Interviewer: A lone methionine sits at the helical end of this site, on a HicB-like antitoxin domain-containing protein from Hyphomicrobiales. The binder is an antibody Fv.

The target sequence is: MEYTYQAKLESDPDGGFIVTFPDVPEAITAGENRAEALENAVEALGLALRSYPMRGLPLPMPQQYKDLVEVTVDAWNALKLAVVEAFNEANITKTELAHRLGKKETEARRILDPNYPTKLQTLEQALSVLGKQVVITIKDAA

The starting design is: VH: QITLKESGPTLVKPTQTLTLTCTVSGFSLSSFFIHWIRQPPGKALEWLGVILSEIRKLYNAAFMSRLTITKDNSKNQVVLTMNNMDPVDTATYYCARAYSLGRPPDYWGQGTLVTVSS VL: DIQMTQSPSSLSASVGDRVTITCKASQDIAIFLAWYQQKPGKAPKLLIYDITSRFTGVPDRFSGSGYGTDFTFTISSLQPEDIATYFCQQSLGGRPTFGQGTKLEIK

Designer: The structures and binding effects all come from a model, with nothing measured. Numbering is sequential along each chain. H: and L: mark the antibody's heavy and light chains, and unprefixed residues are the target's. The parent sequence is the best design so far.

Interviewer: What does the mutant with H:S31Y and H:R56W do?

Designer: H:S31, in CDR-H1, lies against G31 and hydrogen-bonds to E36 and the E32 backbone. H:R56, in CDR-H2, salt-bridges E10 and rests on I18. Predicted binding is reduced, and no reliable pose emerges. The bulky rings may disrupt those polar contacts, though either swap could be responsible.

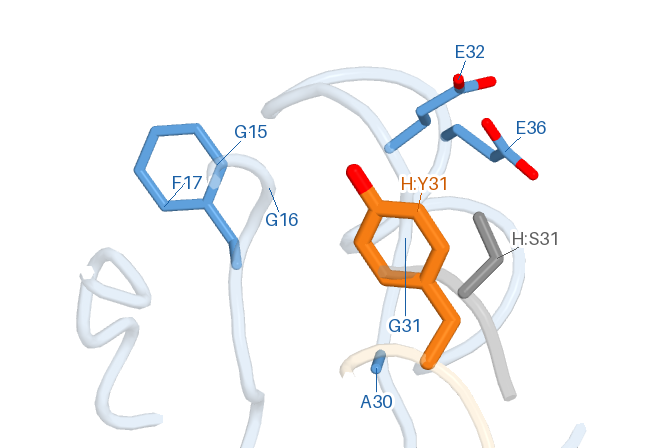
H:S31Y near target G31, E32 and E36, with the old side chain gray, the new one orange and target residues blue. Dashes in these pictures mark polar contacts in a single prediction; a bond that most other predictions lack is treated as absent in the text.

Interviewer: And H:S31N alone?

Designer: Replacing the same serine beside E32 and E36 reduces predicted binding. The antibody's placement becomes uncertain, suggesting that even asparagine is too large here.

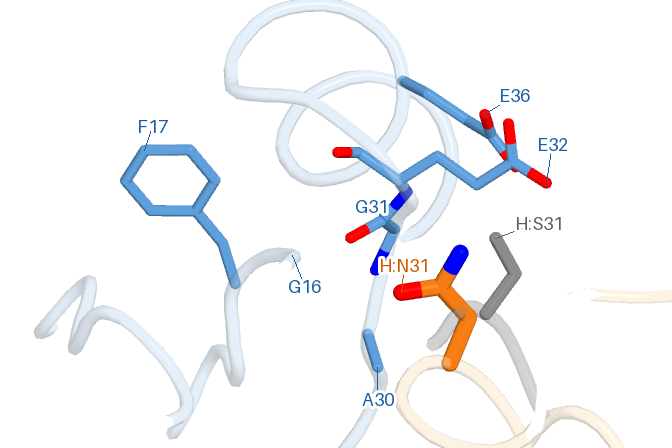
H:S31N beside target G31, E32 and E36.

Interviewer: What about L:I51S, in CDR-L2?

Designer: The isoleucine only grazes M54 and N115. Predicted binding is reduced, with no dependable pose. Such faint contacts explain little, but isoleucine may support the loop's shape.

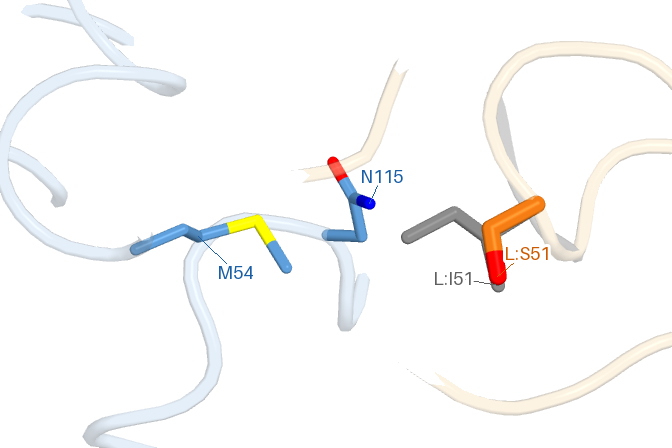
L:I51S near target M54 and N115.

Interviewer: How does its neighbour respond to L:D50Y?

Designer: The aspartate brushes L47 and N115. This mutant has reduced predicted binding and cannot be placed with confidence. Tyrosine may crowd the interface or remove a useful charge.

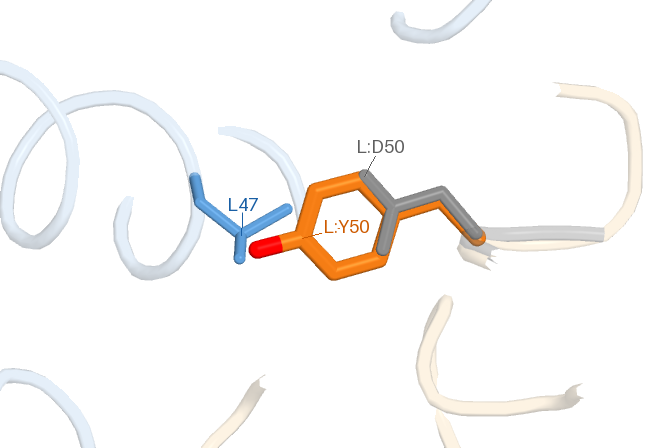
L:D50Y laid onto the parent sequence's pose, near target L47.

Interviewer: Suppose H:R56M comes with L:I31M?

Designer: H:R56 contacts E10 and I18, while L:I31, in CDR-L1, sits against L47, S51, M54 and N115. Together the swaps reduce predicted binding and leave the pose unresolved. Losing the salt bridge could matter, as could replacing a branched side chain with a flexible one.

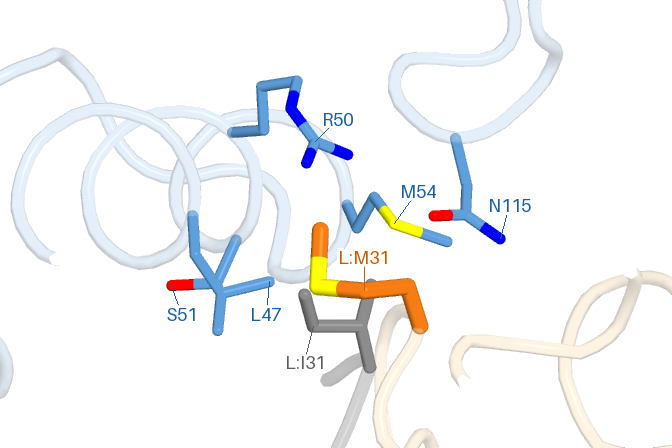
L:I31M among target L47, S51, M54 and N115.

Interviewer: What happens with H:L52D?

Designer: This CDR-H2 leucine covers I18 and A30 on the target's strands. Predicted binding is reduced. No convincing complex forms, plausibly because burying a charge against that nonpolar patch is costly.

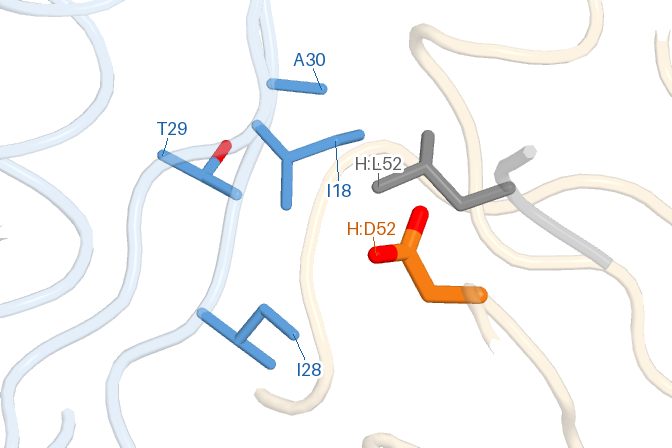
H:L52D beside target I18 and A30.

Interviewer: And H:Y99F with H:S100D, in CDR-H3?

Designer: H:Y99 leans on N40 and E43 and hydrogen-bonds to both, while its backbone bonds to T29. H:S100 skims I28 and T29. The pair reduces predicted binding, leaving no trustworthy pose. The missing tyrosine hydroxyl or the added negative charge near an acidic surface might be responsible.

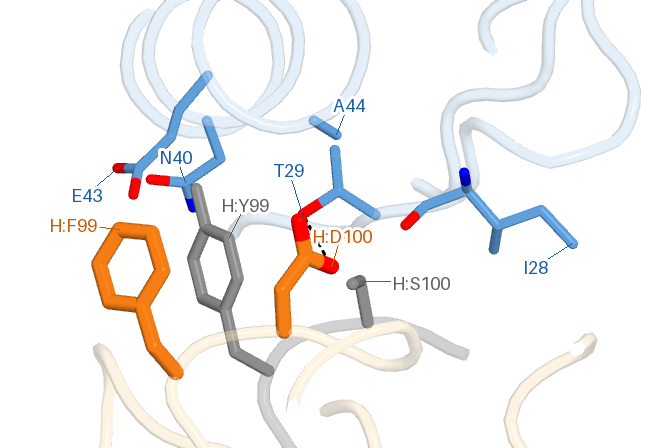
H:Y99F and H:S100D near target I28, T29, N40 and E43.

Interviewer: What does H:R56K do?

Designer: Arginine here pairs with E10 and lies on I18. Predicted binding is essentially unchanged. Lysine keeps both contacts, suggesting that either long, positive side chain serves. The starting design remains the parent sequence.

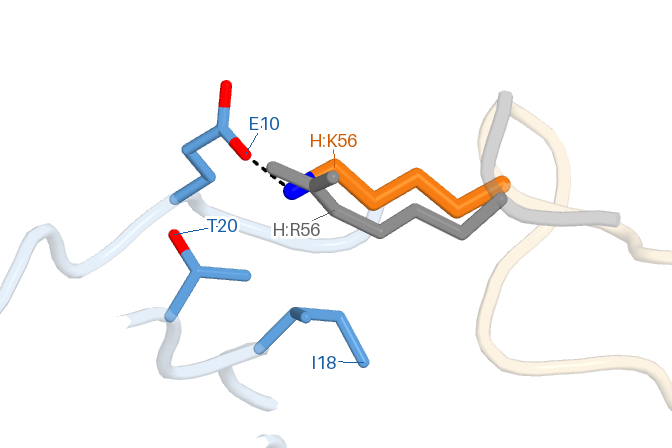
H:R56K beside target E10, I18 and T20.

Interviewer: How about H:Y99K?

Designer: This replaces the tyrosine that engages T29, N40 and E43. Predicted binding is greatly improved, and the mutant becomes the parent sequence. Lysine retains only the backbone hydrogen bond to T29, while H:F33 gains packing against I18 and A30. Positive charge may suit the acidic surroundings, but lysine forms no salt bridge, so the contacts do not fully explain the gain.

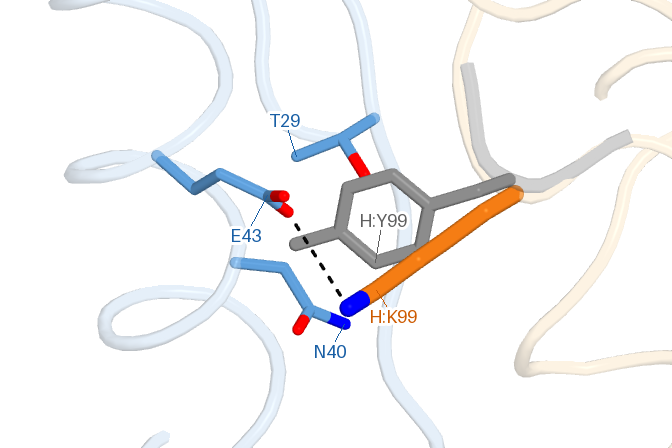
H:Y99K near target T29, N40 and E43.

Interviewer: What follows from L:I51V?

Designer: The isoleucine still only grazes M54 and N115. Predicted binding is sharply reduced. Valine makes no stable target contact, and framework residue H:N73 loses its backbone hydrogen bond to D14. Shortening the side chain may shift how the antibody sits.

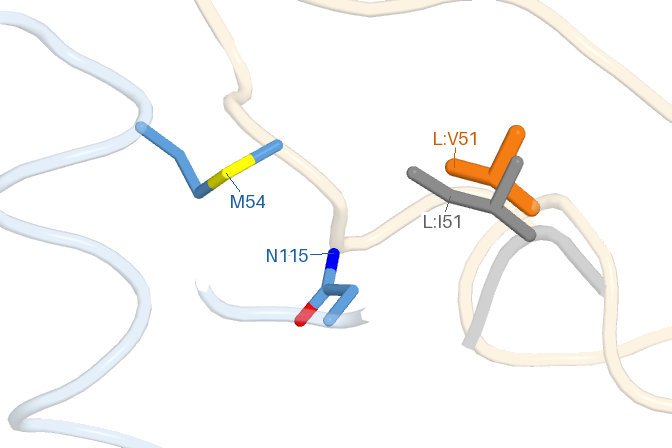
L:I51V near target M54 and N115.

Interviewer: And L:I31L?

Designer: In the parent sequence, this isoleucine rests against L47, M54 and N115. The swap improves predicted binding and is carried forward. Leucine touches the same residues, so the contacts offer no clear reason, though its branching may fit the helix surface better.

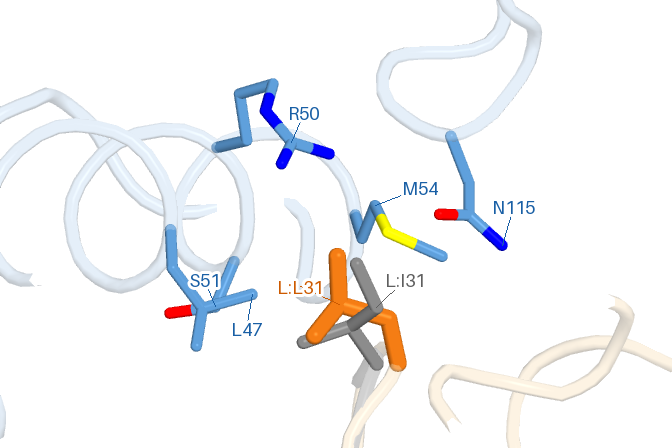
L:I31L among target L47, S51, M54 and N115.

Interviewer: What about H:S53M with H:R56S?

Designer: H:S53 lies against D12. H:R56 bridges to E10 and contacts I18 and T20, close to the like-charged K8. Predicted binding is greatly reduced. Methionine reaches D12, F17 and I18, but the new serine scarcely meets I18. The E10 salt bridge disappears, as does the one between framework H:K71 and D12. Those losses probably outweigh the added packing, though neither swap is tested alone.

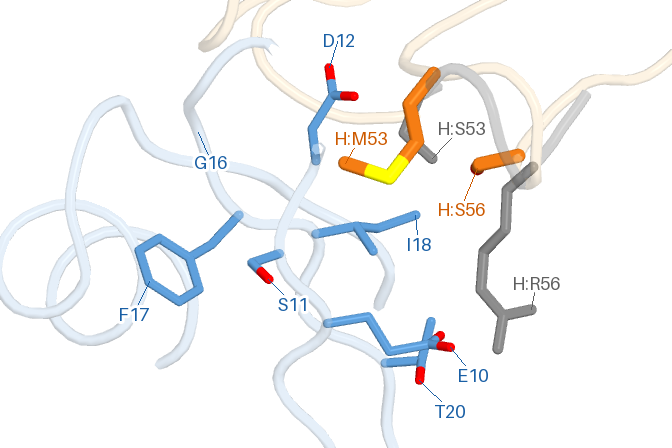
H:S53M and H:R56S near target E10, D12, F17 and I18.

Interviewer: How does L:I51T fare?

Designer: Again the isoleucine starts at the fringe of M54 and N115. This swap strongly reduces predicted binding, and threonine holds no lasting target contact. Serine, valine and threonine are all smaller than isoleucine, so its nonpolar bulk may brace the loop.

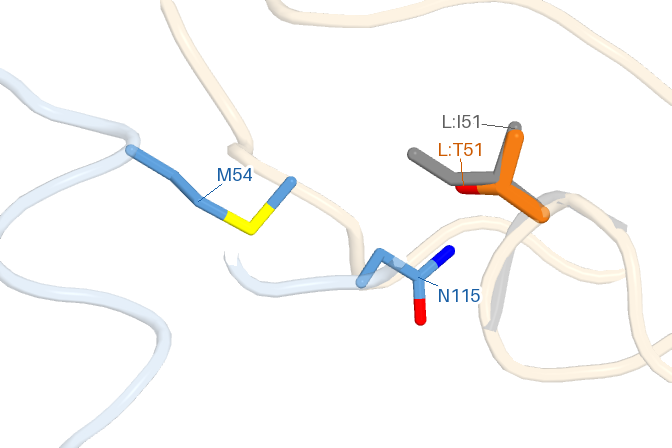
L:I51T near target M54 and N115.

Interviewer: And H:E54A together with L:L92D?

Designer: H:E54, in CDR-H2, lightly touches D12, and L:L92, in CDR-L3, just reaches R55. Predicted binding is improved, so both swaps join the parent sequence. The alanine's backbone hydrogen-bonds to D12, and the aspartate salt-bridges R55. Elsewhere, H:K71 gains a salt bridge to D14, the L:D28 backbone bonds to R55, and L:L31 meets S51. Removing an acid near acids and adding one beside arginine both plausibly help, but their contributions cannot be separated.

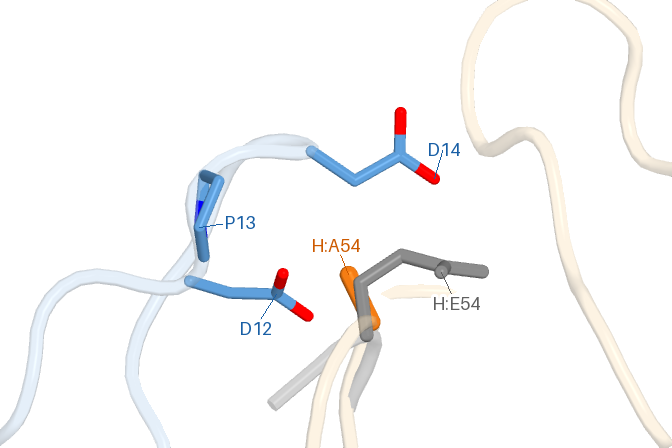
H:E54A beside target D12, P13 and D14.

Interviewer: Which design ranks highest overall?

Designer: The one carrying H:E54A, H:Y99K, L:I31L and L:L92D. Its predicted binding is greatly improved over the start, and its interface is modelled with confidence.

Its sequence is: VH: QITLKESGPTLVKPTQTLTLTCTVSGFSLSSFFIHWIRQPPGKALEWLGVILSAIRKLYNAAFMSRLTITKDNSKNQVVLTMNNMDPVDTATYYCARAKSLGRPPDYWGQGTLVTVSS VL: DIQMTQSPSSLSASVGDRVTITCKASQDIALFLAWYQQKPGKAPKLLIYDITSRFTGVPDRFSGSGYGTDFTFTISSLQPEDIATYFCQQSDGGRPTFGQGTKLEIK

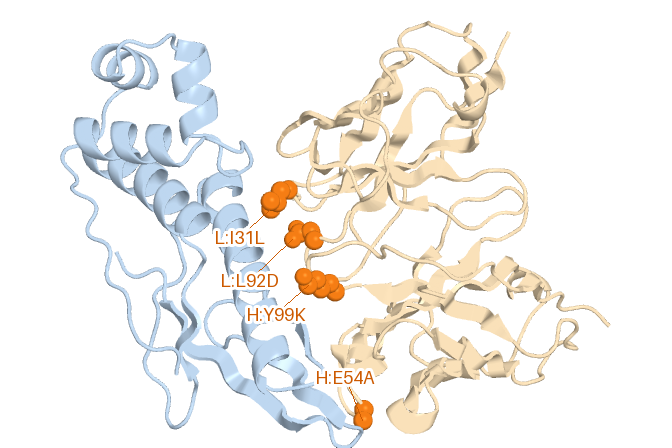
The final complex, with the target pale blue, the binder pale orange and side chains that differ from the start as orange spheres.

Interviewer: So what does this target want from a binder?

Designer: The predictions favor matched charges around nonpolar packing. On the heavy chain, that means arginine or lysine at H:56 for E10, H:K71 for D12 and D14, and H:R103 for E43, with lysine much preferred to tyrosine at H:99. H:F33, H:L52 and H:L101 cover the patch around I18 and I28, while a small serine at H:31 bonds to E32 and E36.

On the light chain, they favor leucine at L:31 against L47 and M54, and isoleucine at L:51 despite its faint contacts. Aspartate at L:92, facing R55, is favored together with alanine at H:54.

They argue against larger residues at H:31, an acid at H:52, tyrosine at L:50 and smaller residues at L:51. Removing the positive charge at H:56 also looks unfavorable, although that evidence comes only from paired swaps.